Substitutions in a minibinder against transcription-repair coupling factor

A tryptophan in a loop marks the binding site on this target, a sequence from bacterial transcription-repair coupling factor. Together with hydrophobic strand residues, it receives the C-terminal valine of a 73-residue minibinder, while most of the remaining interface runs along a helical stretch of the target.

Target sequence: MLVHTVLFWLKEDLDEAQKADFRKGVESLQKIDSAEAVYVGTASATPDRPVIDSSYDICLTVILKDIPSHDAYQADPIHQEFIGKYKDFWETVKIYDAD

Starting binder: VFVESIRIDGDRVTITLRYPGRDGRRDEYRAIPYPSVEAARRGLEALAFIARMRAGDANLSPEERRNYEIELV

Co-folded model of the target and the binder:
């Protein structure tokens, strides 16, 4: 299994409706057939600790079977639609891929 | 990764990829359906970028890398 983790920092000038729209957009990635599972969340209510980075706005976790599934995910028409609609909403993104 | 075939059926396109096997393992195949030729063209651009990064292609400019990194989340 390949775990594709994406942390989004959204632009500060987005209003609450735009942030809600963005979250729905990220959740739409759950429809991509090449992903085994897709989880979308925000920083949880675990106690604050110096080692916990809770500065991101959205955490996307994509569970993929293998490298071909990762490539199919990235090239999926649903993924293209998400990028086309929402790429201007984030200021910064950070990605961790582990298997 | 290689493009094994491209099948066009009306407005729909299916791109089949081949991943060569390593250490005597069989090749793996992945079919990706697209609703239009335009969607397939964009999918191929993403796949081409992934392939170049995986191969360590020195010809990618810093600007090209930044543009694709925005589009491959």
């Amino acid at each position: 299994m390949l775990v594709h983790t994406v942390l989004f920092w959204l632009k500060e000038d987005l209003d609450e409706a735009q942030k809600a729209d963005f979250r729905k957009g990220v959740e739409s990635l759950q429809k991509i057939d090449s992903a085994e599972a897709v989880y979308v969340g925000t920083a949880s209510a675990t106690p604050d600790r110096p080692v916990i980075d809770s500065s991101y706005d959205i955490c996307l976790t994509v569970i993929l079977k293998d490298i071909p599934s990762h490539d199919a995910y990235q090239a999926d028409p649903i993924h293209q639609e998400f990028i086309g609609k929402y790429k201007d909403f984030w200021e910064t993104v950070k990605i961790y891929d582990a298997d | 990764v290689f493009v094994e075939s491209i099948r066009i059926d009306g407005d729909r396109v299916t791109i089949t990829l081949r991943y060569p096997g390593r250490d005597g393992r069989r090749d793996e195949y992945r079919a990706i359906p697209y609703p239009s030729v335009e969607a397939a063209r964009r999918g191929l651009e993403a796949l081409a970028f992934i392939a170049r990064m995986r191969a360590g292609d020195a010809n990618l400019s810093p600007e090209e890398r930044r543009n694709y990194e925005i589009e491959l989340v």

All structures and binding verdicts here are computed, and none has been tested by experiment. Each round makes substitutions in the parent, meaning the best design so far, and is judged against it.

Round 1. E71D shortens a glutamate in the binder's second helix that rests against target I83 and forms a salt bridge with K87. The predicted verdict is neutral for binding, and the parent stays. The aspartate loses the bridge and only grazes target Q74, H79 and I83, while binder A46 picks up target A75. The bridge appears to be worth little.

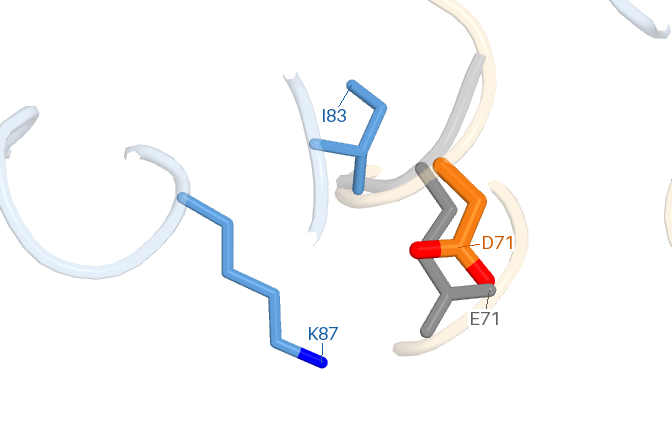
Binder E71D beside target I83 and K87, with the old side chain gray, the new one orange and target residues blue. Only one of the repeated predictions is pictured each time, with dashes for its possible hydrogen bonds; the text follows the consensus of the predictions, so the two can differ.

Round 2. E28D alters a third-strand residue lying near the like charge of target D66, and L72Y alters a loop residue that touches target Q74 and hydrogen-bonds to it through the backbone. Computed binding is essentially unaltered, so neither is kept. The charge mismatch and the Q74 contacts persist, probably because aspartate is still acidic and a backbone bond needs no particular side chain.

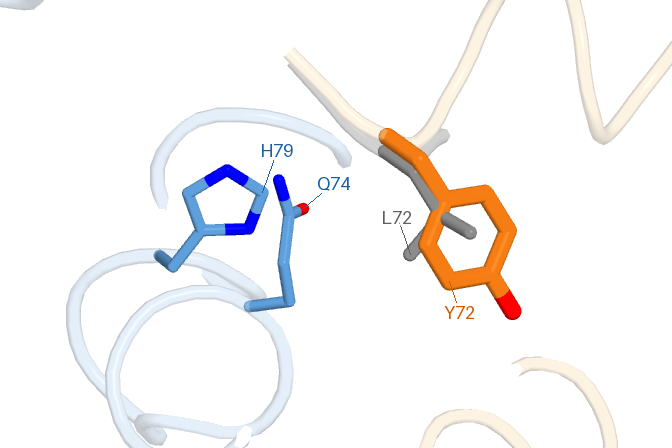
Binder L72Y with target Q74 and H79.

Round 3. I50D replaces a first-helix isoleucine that lies against target D71 and Q74. Compared with the parent, the variant shows a large loss of predicted affinity and is dropped. It cannot be placed reliably on the target, so its contacts are unknown. A carboxylate here would plausibly both remove hydrophobic packing and repel D71.

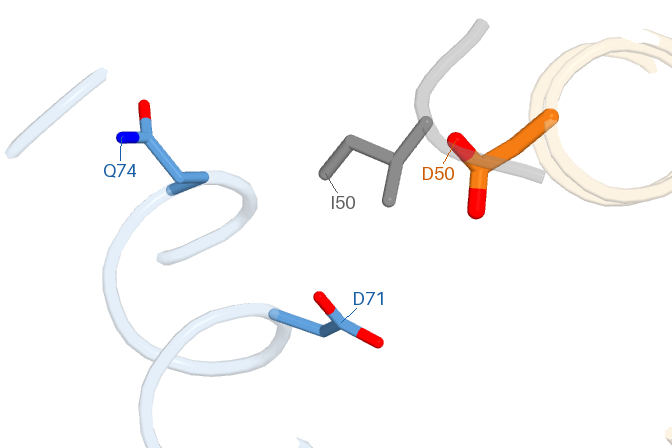
Binder I50D laid onto the parent's pose, with target D71 and Q74.

Round 4. E71K reverses the charge of the glutamate that touches target I83 and pairs with K87. The change is predicted to be neutral and is not carried forward. Lysine keeps the I83 contact without the salt bridge, which again suggests that this charge pair contributes little.

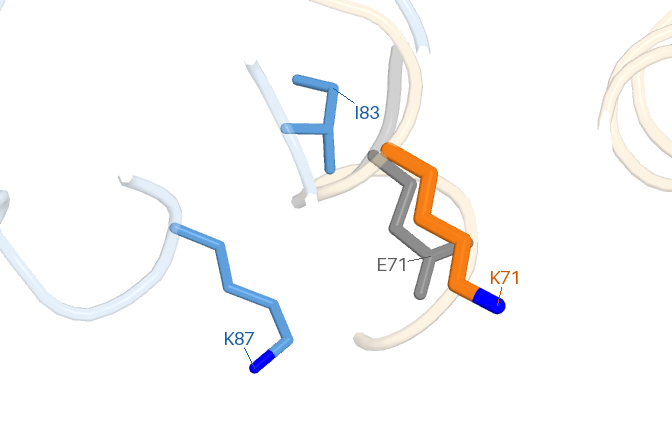
Binder E71K with target I83 and K87.

Round 5. R30Y replaces a third-strand arginine that hydrogen-bonds to target S69 and touches A72. Binding computes as about the same, and the parent stands. The ring lies against target P68, S69 and A72 without the hydrogen bond, so added packing may be making up for the lost polar contact.

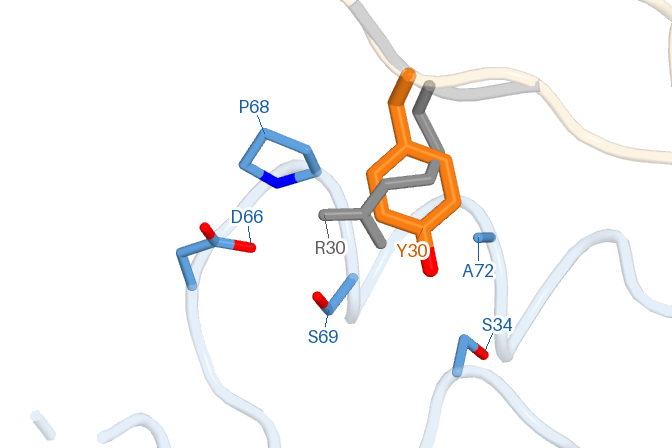
Binder R30Y with target S34, D66, P68, S69 and A72.

Round 6. A39Y enlarges a first-helix alanine whose backbone hydrogen-bonds to target Q80. Relative to the parent, this binder gains predicted affinity, and it becomes the new parent. The backbone bond remains, while the tyrosine reaches target P77 and E81 and hydrogen-bonds to the latter. The gain likely comes from covering surface that alanine is too short to reach.

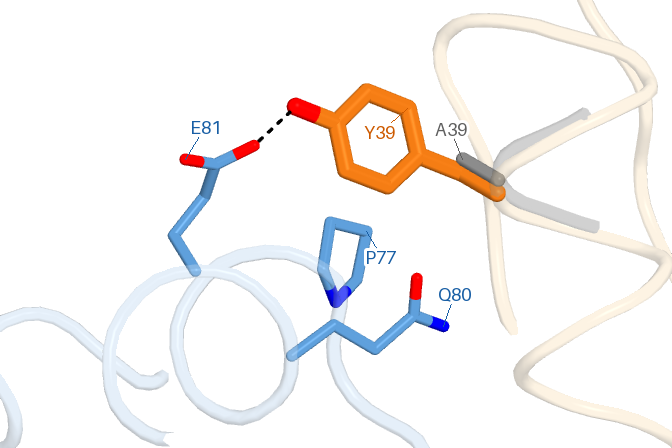
Binder A39Y with target P77, Q80 and E81.

Round 7. Y19L replaces a second-strand tyrosine that touches target P68 and D71 and hydrogen-bonds to D71. R54L replaces a first-helix arginine salt-bridged to the same aspartate. The pair is predicted to be strongly destabilizing for binding and is discarded. Binder L19 meets target P68 and S69, L54 has no lasting partner, and several other contacts rearrange. Losing the polar bonds to D71 is the likely cause, though this round cannot divide the cost between the substitutions.

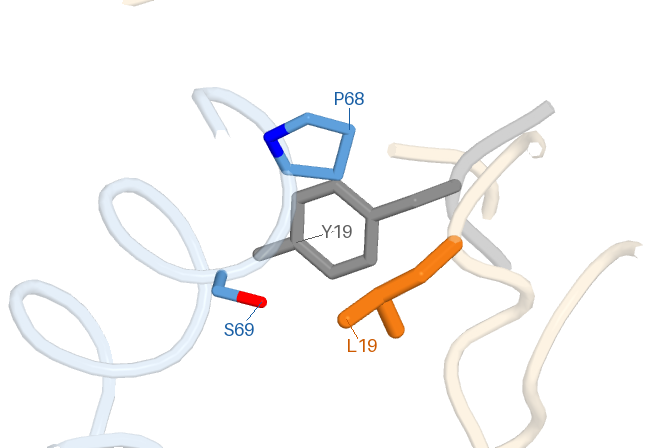
Binder Y19L with target P68 and S69, the old binder laid onto the new pose.

Round 8. R42Q changes a first-helix residue resting on target Q80, and E71I changes one that, in this parent, rests on target I83. Computed binding is about unchanged, and neither is retained. Binder Q42 still meets Q80, while I71 only brushes target Q74, H79 and I83. Neither position seems to need its charge.

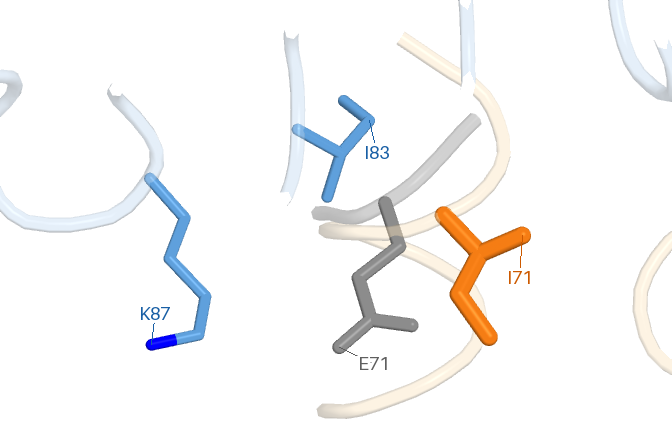
Binder E71I with target I83 and K87.

Round 9. I50S replaces the isoleucine against target D71 and Q74. V73M replaces the terminal valine, which sits among target F8, W90 and V93 and bonds through its backbone to H4. Predicted affinity falls far below that of the parent, which stays. No dependable bound arrangement emerges, so contacts cannot show which substitution is responsible.

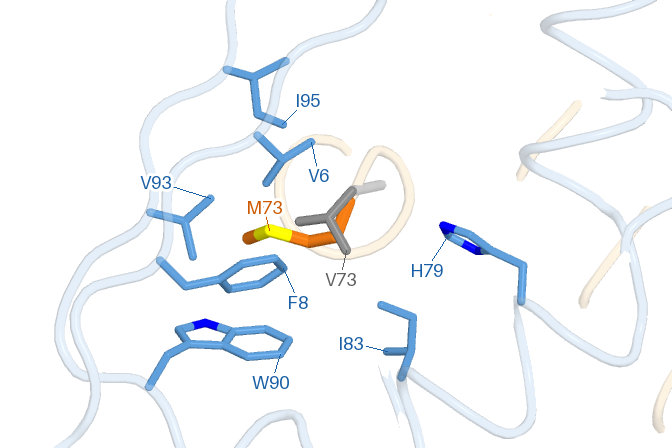
Binder V73M with target V6, F8, H79, I83, W90, V93 and I95.

Round 10. R30S shortens the arginine that now touches target P68, S69 and A72 and hydrogen-bonds to S69. G43N adds a side chain to a first-helix glycine that skims target A75 and Q80. The modelled verdict is strongly destabilizing, and both are dropped. The binder's placement is uncertain. Asparagine may crowd a close approach between helix and target, but its effect is not isolated.

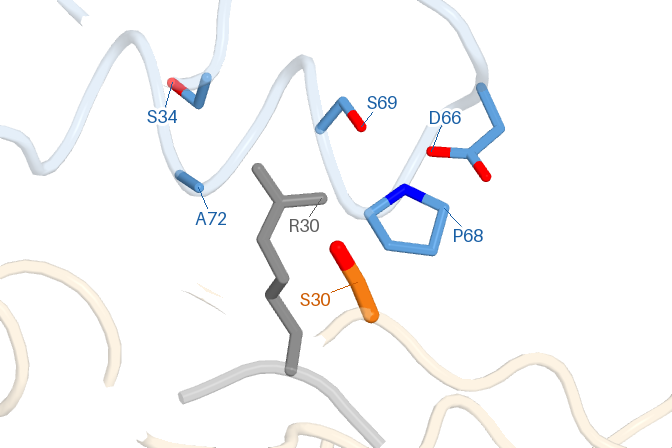
Binder R30S with target S34, D66, P68, S69 and A72.

Round 11. R54L, now alone, replaces the arginine paired with target D71. Computed binding is much weaker, so the parent keeps its arginine. Leucine makes no sustained contact with the target, and the rest of the interface holds. This points to the salt bridge as a major contributor, unlike the one to target K87.

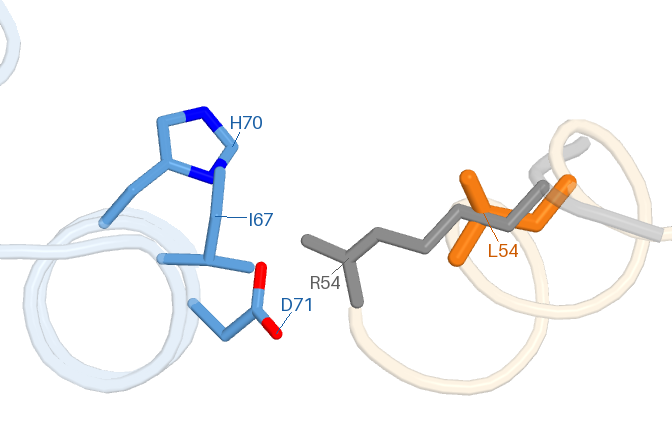
Binder R54L with target I67, H70 and D71.

Round 12. I50Y puts an aromatic ring in place of the isoleucine touching target D71 and Q74. Against the parent, the variant shows a large loss of predicted affinity and is set aside. Tyrosine contacts target H70 and Q74, and binder L72 loses its backbone bond to Q74. The ring is probably too bulky to fit without disturbing its neighbours.

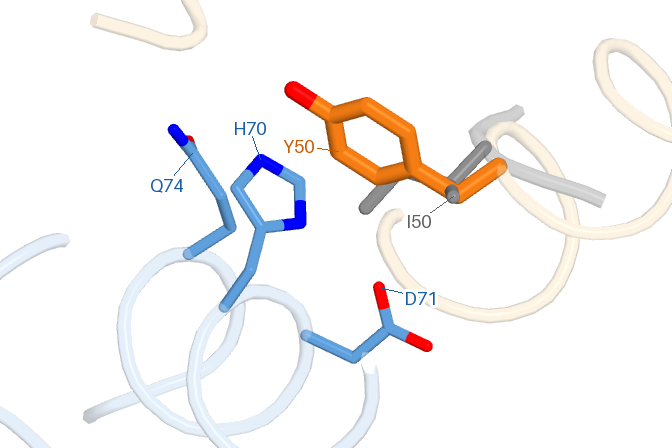
Binder I50Y with target H70, D71 and Q74.

Round 13. R30V replaces the arginine that spans target P68, S69 and A72 and bonds to S69. The prediction is stabilizing for binding, and the variant becomes the parent. Valine touches only P68, so the contacts do not explain the gain. Its beta-branched shape may suit the binder's strand, an advantage that the tyrosine and serine tried here might not offer to the same degree.

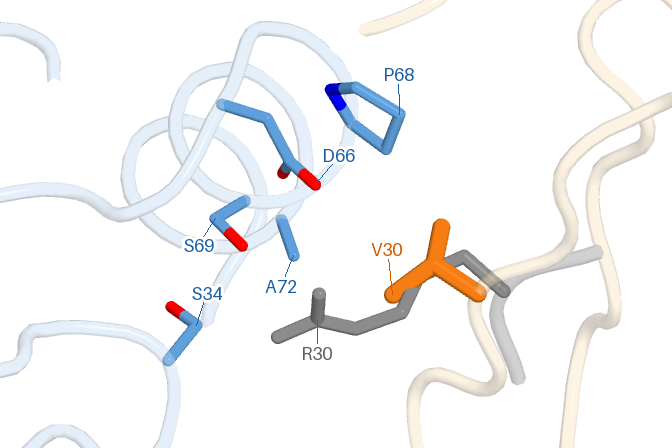
Binder R30V with target S34, D66, P68, S69 and A72.

Round 14. Y19H changes the tyrosine that lies on target P68 and D71 and hydrogen-bonds to D71. Binding computes as far weaker, and the parent stays. Histidine retains only P68, and binder V30 loses its own contact with that proline. Like leucine earlier, histidine seems unable to reach the aspartate as the tyrosine hydroxyl does.

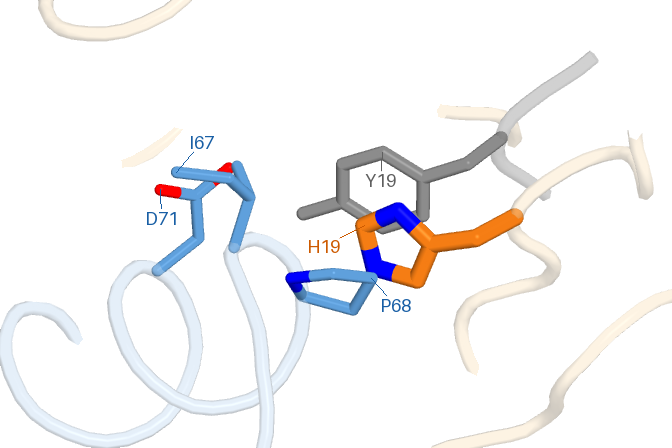
Binder Y19H with target I67, P68 and D71.

Round 15. I50V trims a carbon from the isoleucine, which in this parent contacts target Q74. The variant loses predicted affinity relative to the parent and is not kept. Valine gives up Q74 and only grazes target D71, although binder Y34 gains target A75. Hydrophobic character apparently falls short without the length to fill the space.

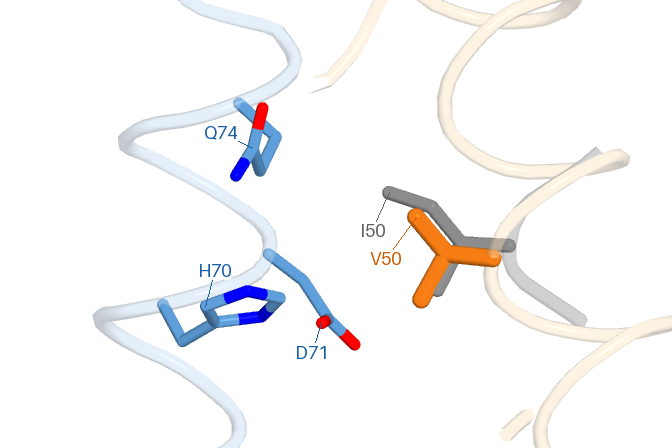
Binder I50V with target H70, D71 and Q74.

Round 16. E28R reverses the charge near target D66, and R42W replaces the arginine resting on target Q80. The predicted verdict is destabilizing, and both are left behind. Binder R28 removes the charge mismatch and touches target P68, but forms no salt bridge, while W42 hardly meets Q80. Lost packing there may outweigh any electrostatic relief, though neither substitution is tested alone.

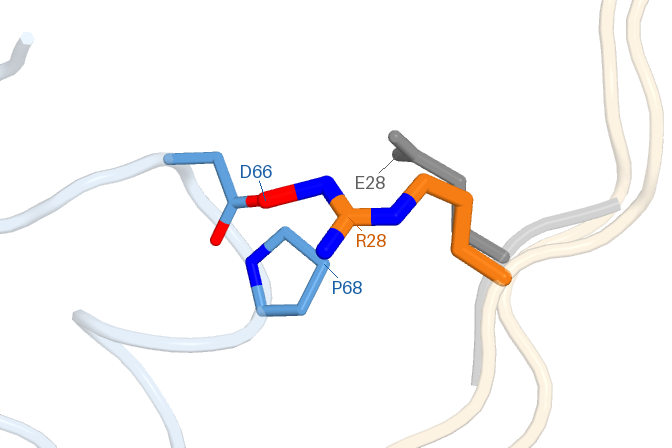
Binder E28R with target D66 and P68.

Round 17. I50S, this time by itself, replaces the isoleucine against target Q74. Computed binding is much weaker, and the parent is unchanged. As with valine, the Q74 contact goes, target D71 is only brushed, and binder Y34 gains target A75. The heavier penalty plausibly reflects a side chain that is both smaller and polar. It could also account for round 9, leaving the effect of V73M unknown.

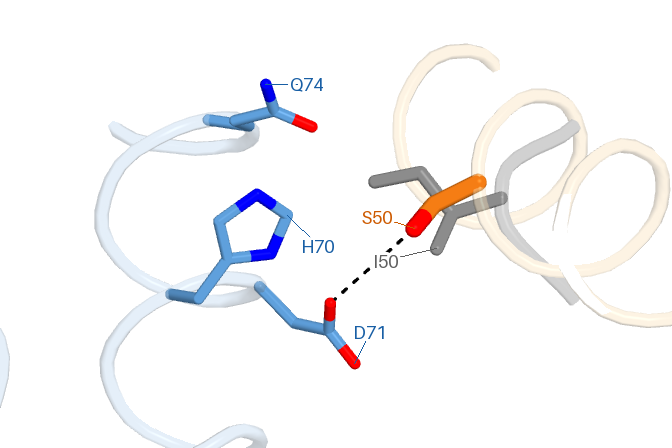
Binder I50S with target H70, D71 and Q74.

Round 18. V1M changes the N-terminal residue, which has no regular contact with the target, and I70R changes a second-helix residue that just skims target W90. Compared with the parent, this binder shows a gain in predicted affinity, and both are kept. Binder R70 lies against W90 and hydrogen-bonds to the backbone of target K87 and W90, whereas M1 only brushes target D71. Arginine suits such a loop, offering a long stalk for the ring and donors for backbone carbonyls, but the gain belongs to the pair.

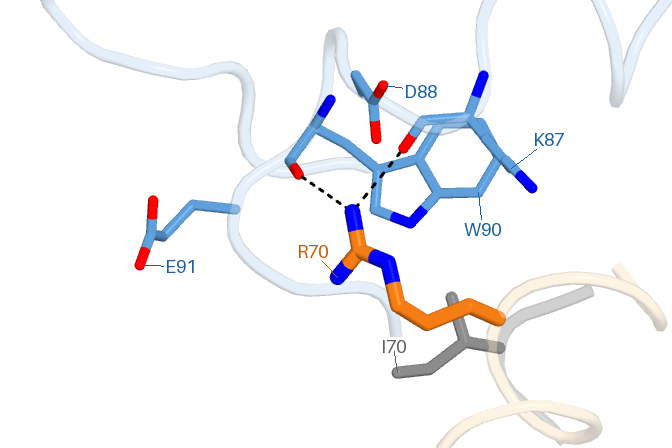
Binder I70R with target K87, D88, W90 and E91.

The best design overall is the round 18 variant, which carries V1M, R30V, A39Y and I70R. Its predicted binding is far better than that of the start, and its interface is modelled with confidence.

Final binder: MFVESIRIDGDRVTITLRYPGRDGRRDEYVAIPYPSVEYARRGLEALAFIARMRAGDANLSPEERRNYERELV

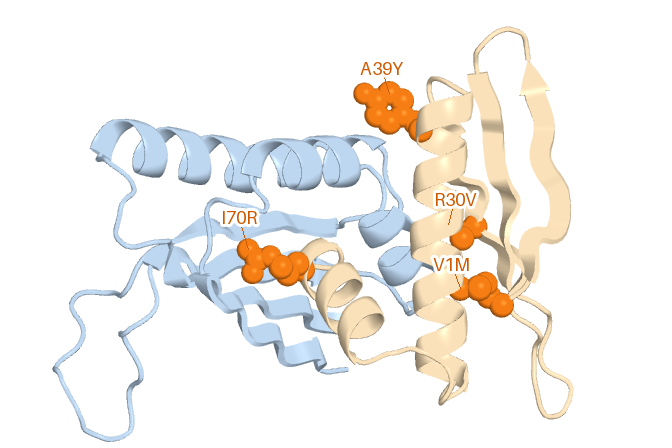
The final complex, with the target pale blue, the binder pale orange and side chains that differ from the start as orange spheres.

The predictions favor a binder organized around target D71 and Q74. Binder position 19 wants a tyrosine that hydrogen-bonds to D71, position 54 an arginine that pairs with it, and position 50 an isoleucine fitted against Q74. They also favor tyrosine at 39, reaching target P77 and E81, and valine at 30, beside target P68. Arginine at 70, against the target's W90 loop, is favored in company with methionine at 1. Binder V73 occupies the patch formed by target F8, W90, V93 and I95, though its importance is not isolated.

The changes to avoid, by these predictions, are those that remove a polar partner of target D71 or put a shorter, polar, acidic or aromatic residue at binder position 50. The combinations R30S with G43N and E28R with R42W are also disfavored. Binder position 71 is permissive, accepting acidic, basic and hydrophobic side chains with little computed effect.